The target is human RNA-binding protein 12 (RBM12).

Target sequence: FCVYLKGLPFEAENKHVIDFFKKLDIVEDSIYIAYGPNGKATGEGFVEFRNEADYKAALCRHKQYMGNRFIQVHPITK

Starting antibody Fv, with heavy chain (HC) and light chain (LC) each numbered sequentially: VH: QVQLVQSGAEVKKPGASVKVSCKASGYTFTSYYMNWVRQAPRQGLEWMGMINPSEGETRLNQKFKDRVTMTRDTSTSTVYMELSSLRSEDTAVYYCARSGWDTGSYYFDYWGQGTLVTVSS VL: DIVMTQTPLSLSVTPGQPASISCRSSESLLYTDGETYFYWYLHKPGQPPQLLIYEVSNRFSGVPDRFSGSGSGTDFTLKISRVEAEDVGVYYCMQSIELPYTFGGGTKVEIK

Predicted complex (target, then binder):
Amino acid sequence: FCVYLKGLPFEAENKHVIDFFKKLDIVEDSIYIAYGPNGKATGEGFVEFRNEADYKAALCRHKQYMGNRFIQVHPITK
Amino acid sequence: QVQLVQSGAEVKKPGASVKVSCKASGYTFTSYYMNWVRQAPRQGLEWMGMINPSEGETRLNQKFKDRVTMTRDTSTSTVYMELSSLRSEDTAVYYCARSGWDTGSYYFDYWGQGTLVTVSS
Amino acid sequence: DIVMTQTPLSLSVTPGQPASISCRSSESLLYTDGETYFYWYLHKPGQPPQLLIYEVSNRFSGVPDRFSGSGSGTDFTLKISRVEAEDVGVYYCMQSIELPYTFGGGTKVEIK
Repeated sequence: FCVYLKGLPFEAENKHVIDFFKKLDIVEDSIYIAYGPNGKATGEGFVEFRNEADYKAALCRHKQYMGNRFIQVHPITK
Repeated sequence: QVQLVQSGAEVKKPGASVKVSCKASGYTFTSYYMNWVRQAPRQGLEWMGMINPSEGETRLNQKFKDRVTMTRDTSTSTVYMELSSLRSEDTAVYYCARSGWDTGSYYFDYWGQGTLVTVSS
Repeated sequence: DIVMTQTPLSLSVTPGQPASISCRSSESLLYTDGETYFYWYLHKPGQPPQLLIYEVSNRFSGVPDRFSGSGSGTDFTLKISRVEAEDVGVYYCMQSIELPYTFGGGTKVEIK
């Protein structure tokens, strides 16, 4: 039950992903934030949920705010 | 038939608080952010913050975060904005305005009629 | 905060003549979904503000086609092809890509 994240702030850390998905049963060790060759965040990431209900709730947070910018939450099929 | 109806004009003294209401009708209240925007005399528009009526979570302009509280009552489809420690600079017309989040609509399509708050000694 | 800078501060226009208003943002308003979060509002005297243009160039429902928006990145323009008496008011640009949402300082349009 994984989601793909886009539009993450440059300063995004695991704690910001955890807070964004508060009240959902997130697999904290699954959090991945992508960095480019320059060491800057690309704005992409992914995270896993422990159950289907929380995974579906996570998809409903698409375009909600992490910090000062809204982020995209997309399903992963593979 | 979307309507946003605000409470009436208020006159307050410096240091007091004011609570303005905004009653929504004609749409699914919990599916849209409610924003507050003010305009002081001879000034531009200033965004104060917004509330997600579904969960009650707020995002506030840091300029106001210590003085503004936004709440909602889902049973009456009403949003409230309370501004405390009023100063003469807070004299303004206060507007509620709807914006979408689940459709990606981050613009203010419907506005309340405005509430004049006058702060004078 | 993203600063929105409008020019001019005011316009005095002969009825039937064109008007042009510029807005510049301090940062790009293009988001990773390919959309640009930039808007124009009109604040007529005695009324609440009203949406004219969303996402740079799209006229909102009921807005006459004499209003057109253009621009990209950080530079945006609102044009009124022929100004009418009902167009009097203060025009504001706005961004919604980043909190806090910010407006331009406004451009007052008057009839000569």

All structures and binding outcomes here are computed predictions, and none has been measured.

Problem: Does HC M50Y/W101R with LC I97D compromise binding relative to the reference, the best design so far?

Solution: Yes, predicted binding is far worse, so the starting design remains the reference. Originally, HC M50 rests against target Y65, HC W101 against target Q64, and LC I97 against target R69. The mutant cannot be placed reliably on the target. Aspartate might seem a natural partner for arginine, but adding bulk and replacing hydrophobic side chains with charged ones probably spoils the fit. No single mutation can be blamed.

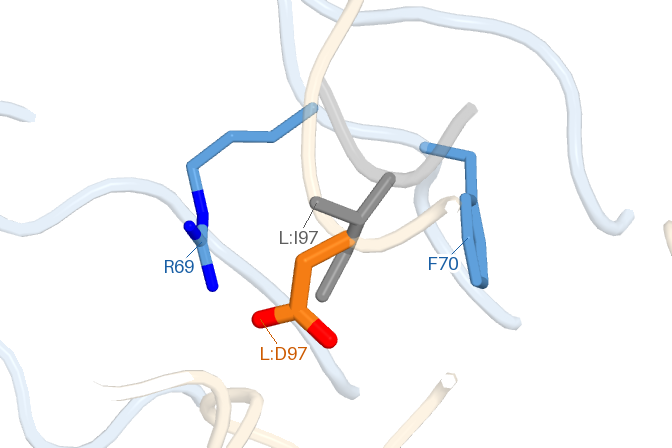
LC I97D is shown with the old side chain gray, the new one orange, and target R69 and F70 blue. The close-ups each come from a single predicted structure, whose polar contacts are dashed; the discussion ignores those that don't recur across predictions.

Problem: Does HC N35H/G100Y undermine what the reference already does well?

Solution: Yes, it probably undermines predicted binding and is dropped. Neither position holds a steady target contact before or after, but HC W101 stops packing against target Q64. The larger side chains may displace the CDR-H3 loop that carries it.

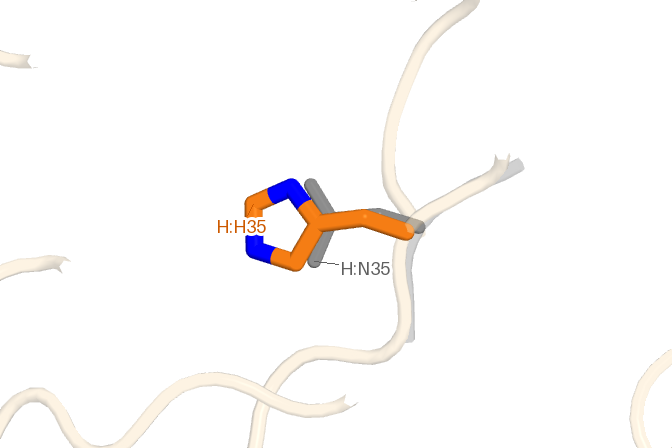
HC N35H is shown, with no target residue close enough to draw.

Problem: Would you expect HC N52Q/S54D/S105Y to help this binder engage the target?

Solution: Yes, it is predicted to help, and this mutant becomes the reference. None of these residues, old or new, steadily touches the target. Elsewhere, packing is lost between HC Y33 and target Y65, and between HC Y106 and target K63, so the contacts do not explain the gain.

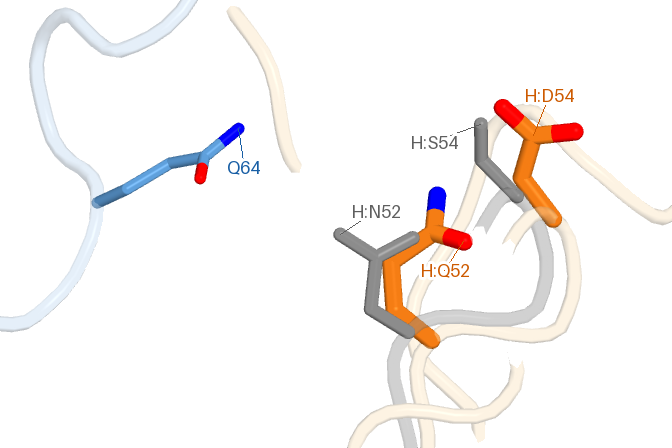
HC N52Q/S54D is shown with target Q64.

Problem: Compare the LC Y31V/S96F mutant with the reference: which binds more tightly?

Solution: The reference does, by a wide predicted margin, and it stays. Its LC Y31 lies against target F70 and Q72 and hydrogen-bonds to the F70 backbone, while LC S96 only grazes target Y65 and F70. The mutant has no dependable bound arrangement. Valine lacks tyrosine's ring and hydroxyl, and phenylalanine may crowd a space that suits serine; either or both could be responsible.

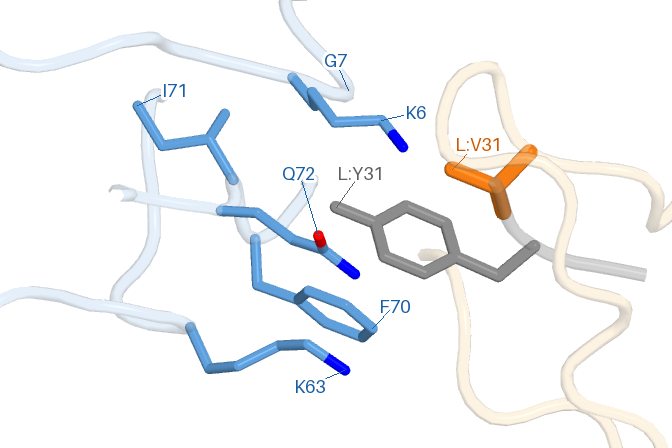
LC Y31V is shown with target K6, G7, K63, F70, I71 and Q72.

Problem: What is the expected binding outcome of HC Y105E with LC V56G?

Solution: It is likely comparable to the reference, and neither mutation is kept. Both positions lack a stable target contact in either form. LC I97 no longer packs against target R69, with little apparent net cost.

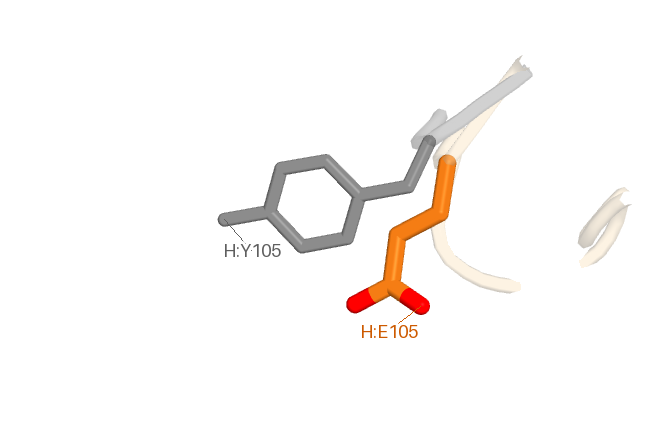
HC Y105E appears without any target residue in drawing range.

Problem: Does LC F60A compromise binding relative to the reference?

Solution: No, predicted binding matches the reference, which is retained. Neither phenylalanine nor alanine engages the target at this CDR-L2 position, which probably explains why the ring is dispensable.

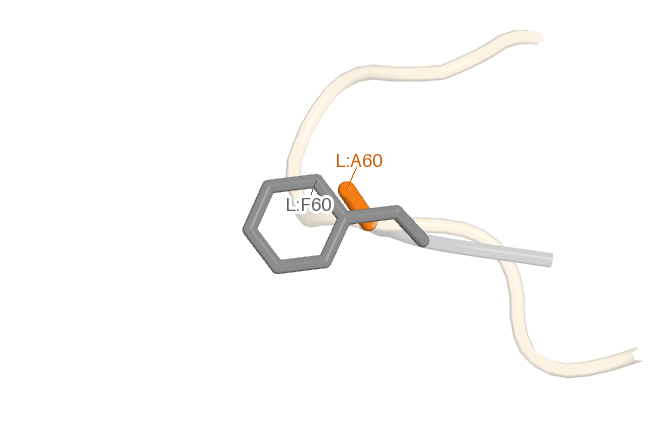
LC F60A is shown, with the target too distant to draw.

Problem: Does LC E55Q undermine what the reference already does well?

Solution: No, it builds on it slightly in the prediction and is carried forward. Glutamine keeps roughly the shape of glutamate while removing a negative charge from CDR-L2. Neither residue has a lasting target contact, so the cause of the small gain is unclear.

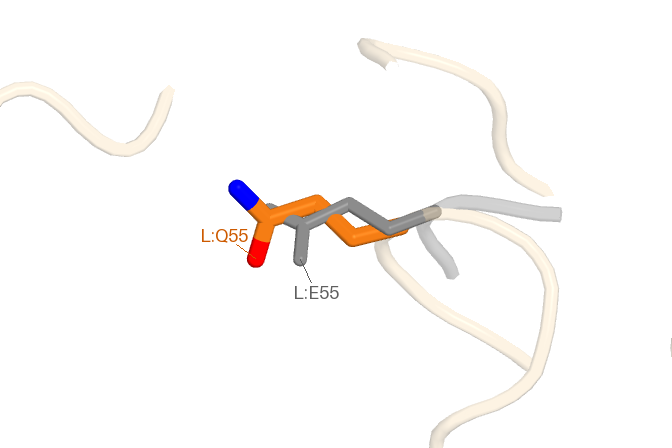
LC E55Q is shown, with no target residue near enough to include.

Problem: Would you expect HC D54S to help this binder engage the target?

Solution: No, modelled engagement seems unaffected, and the reference keeps its aspartate. The restored serine, like the aspartate, has no steady target partner. HC G104 gains a backbone hydrogen bond to target K63, while LC E98 loses its packing against target R69; these shifts may offset each other.

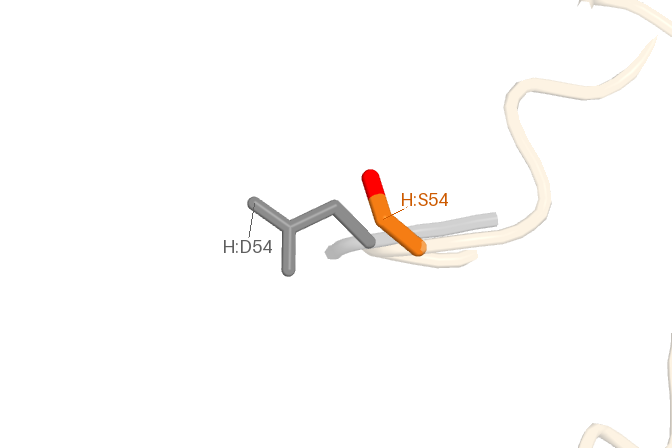
HC D54S appears without any target residue in drawing range.

Problem: Compare the mutant carrying HC D54S and LC V56G/F60A with the reference: which binds more tightly?

Solution: Neither; they look equivalent in the prediction, and the reference stands. These positions make no consistent target contact before or after trimming. HC Y106 picks up a hydrogen bond to target Q64, and LC T32 stops resting against target K6, apparently without much overall effect.

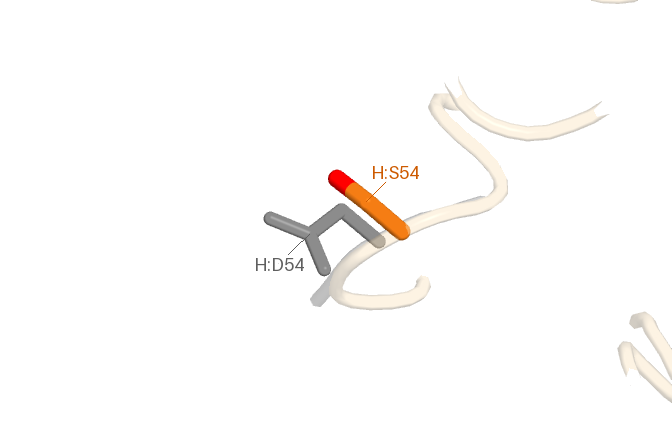
HC D54S is shown in this combined mutant, with no target residue close enough to draw.

Problem: What is the expected binding outcome of HC G56D?

Solution: It is likely comparable to the reference and is not adopted. Neither glycine nor aspartate holds on to the target here. HC Y33 regains its packing against target Y65 and the HC G104 backbone bonds to target K63, while LC T32 loses its packing against target K6. Added contacts do not guarantee better predicted binding.

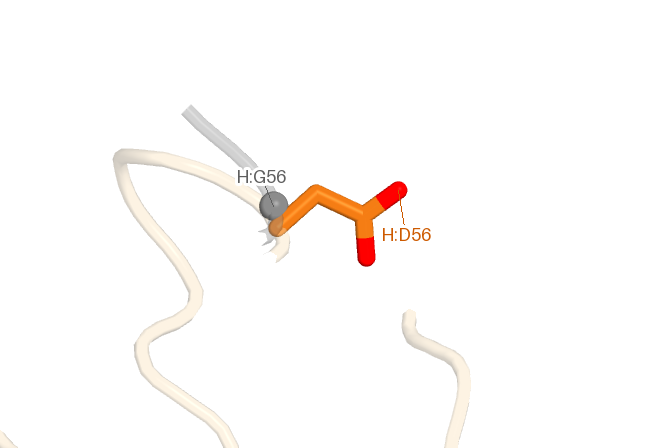
HC G56D is shown, with the target too distant to draw.

Problem: Does HC Y105E on its own compromise binding relative to the reference?

Solution: No, it is a predicted improvement and becomes the reference. Neither tyrosine nor glutamate steadily contacts the target, but neighbouring HC G104 gains a backbone hydrogen bond to target K63, while HC E57 loses a salt bridge to target K22.

Glutamate may help seat CDR-H3, although the same hydrogen bond appears in mutants with no predicted gain, so it cannot be the whole explanation. The earlier, neutral mutant containing HC Y105E also carries LC V56G and lacks LC E55Q, which suggests that the benefit depends on context.

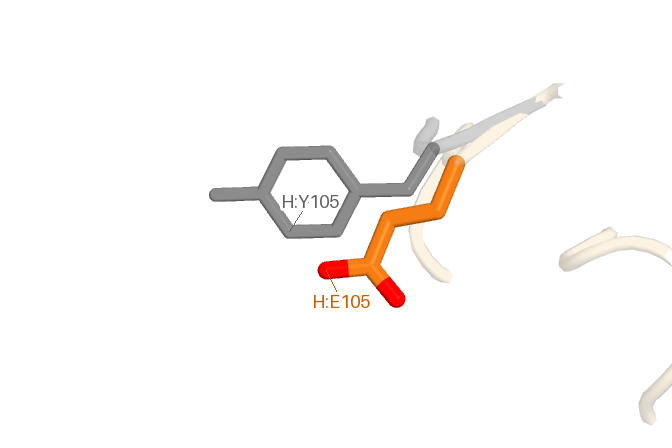
HC Y105E is shown, with no target residue near enough to include.

Problem: Does HC D54S with LC V56G/F60A undermine what this updated reference does well?

Solution: No, it keeps pace in predicted binding, though it is not carried forward. Again, none of the old or new residues settles against the target, consistent with these side chains contributing little to recognition.

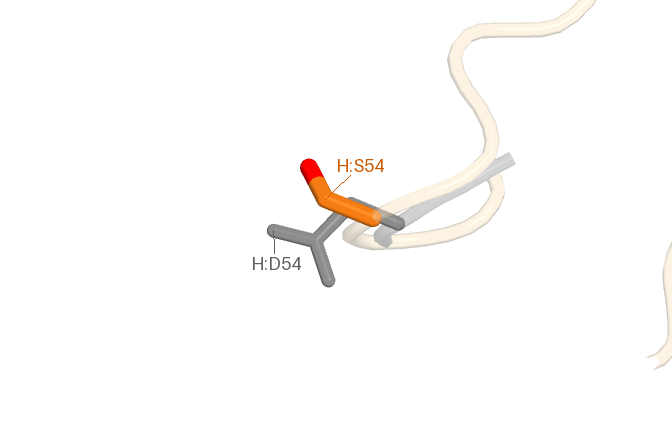
HC D54S is shown, with no target residue in drawing range.

Problem: Would you expect LC Y31S to help this binder engage the target?

Solution: No, it is predicted to hinder engagement severely and is discarded. The tyrosine packs against target G7, F70 and Q72 and hydrogen-bonds to the F70 backbone, whereas serine merely brushes F70. Serine retains a hydroxyl but presumably lacks the reach and broad surface that this patch needs.

The losses spread: HC R59 gives up its packing against target Y65 and its bond to the target G67 backbone, and HC W101 loses its backbone bond to target Q64. A salt bridge from LC E27 to target R69 and a backbone bond from LC T32 to target Q72 appear but do not compensate. This single mutation isolates the importance of LC Y31.

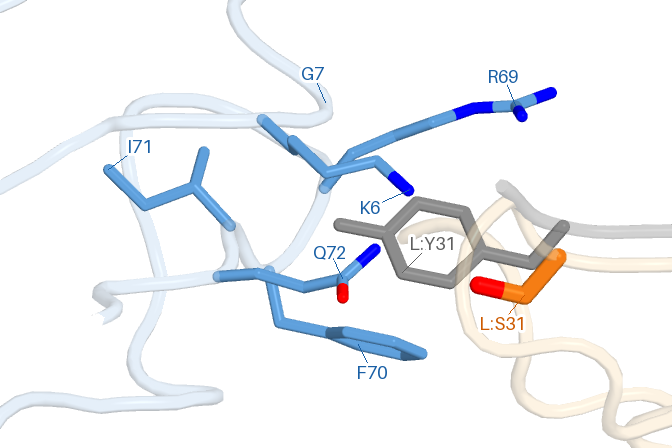
LC Y31S is shown with target K6, G7, R69, F70, I71 and Q72.

Problem: Compare the LC G34D/V56G mutant with the reference: which binds more tightly?

Solution: Neither; their computed binding is about equal, and the reference is unchanged. Both sites lack steady target contacts before and after. Target Q64 gains a hydrogen bond from HC Y33 and loses one from the HC W101 backbone, possibly an even trade.

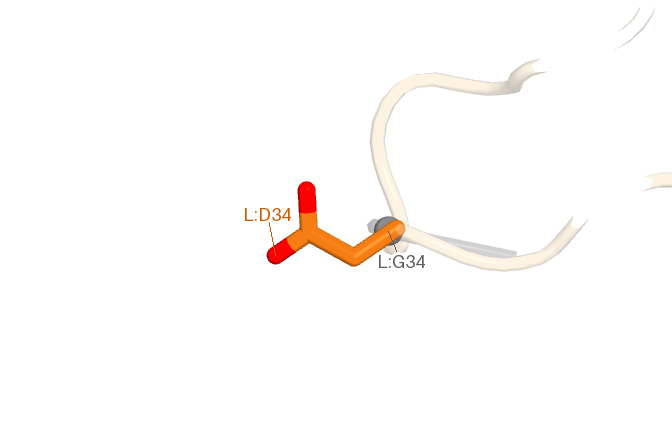
LC G34D is shown, with the target too distant to draw.

The best design overall carries HC N52Q/S54D/S105E and LC E55Q. It is predicted to bind far better than the starting design, and its interface is modelled with moderate confidence.

Final sequence: VH: QVQLVQSGAEVKKPGASVKVSCKASGYTFTSYYMNWVRQAPRQGLEWMGMIQPDEGETRLNQKFKDRVTMTRDTSTSTVYMELSSLRSEDTAVYYCARSGWDTGEYYFDYWGQGTLVTVSS VL: DIVMTQTPLSLSVTPGQPASISCRSSESLLYTDGETYFYWYLHKPGQPPQLLIYQVSNRFSGVPDRFSGSGSGTDFTLKISRVEAEDVGVYYCMQSIELPYTFGGGTKVEIK

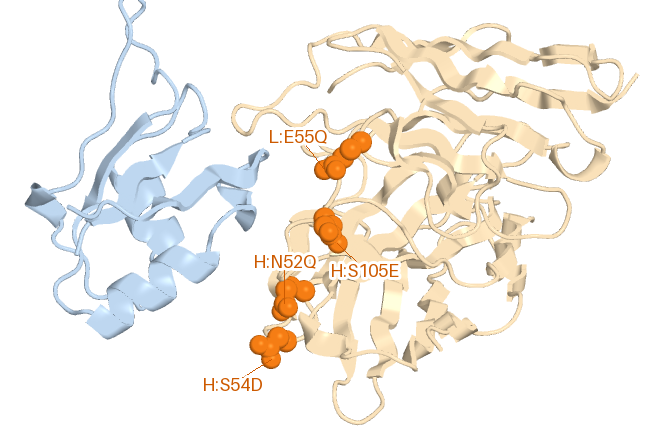
The whole final complex is shown with the target pale blue, the binder pale orange, and side chains that differ from the start as orange spheres.

The predictions favor aromatic and hydrophobic side chains, backed by hydrogen bonds, along the target stretch from K63 to Q72. The clearest requirement is tyrosine at LC 31, which joins LC Y37 and HC Y106 around target F70. Target Y65 is met by HC Y33, M50, R59 and Y106 and by LC L99 and Y101. HC W101 covers target Q64, while target R69 takes packing from LC I97 and a salt bridge from acidic LC E98. Target K63 forms hydrogen bonds with HC G104, HC Y106 and LC Y37. Apart from LC Y31, these roles rest on modelled contacts rather than isolated mutations.

The predicted gains come from positions without steady target contacts: glutamate at HC 105 in the final context, glutamine at LC 55 to a slight degree, and the group that introduces HC Q52. HC 54, LC 56 and LC 60 tolerate smaller residues. The predictions argue against shrinking LC Y31, alone or alongside added bulk at LC 96, against combining HC M50Y/W101R with LC I97D, and probably against enlarging HC 35 and 100 together.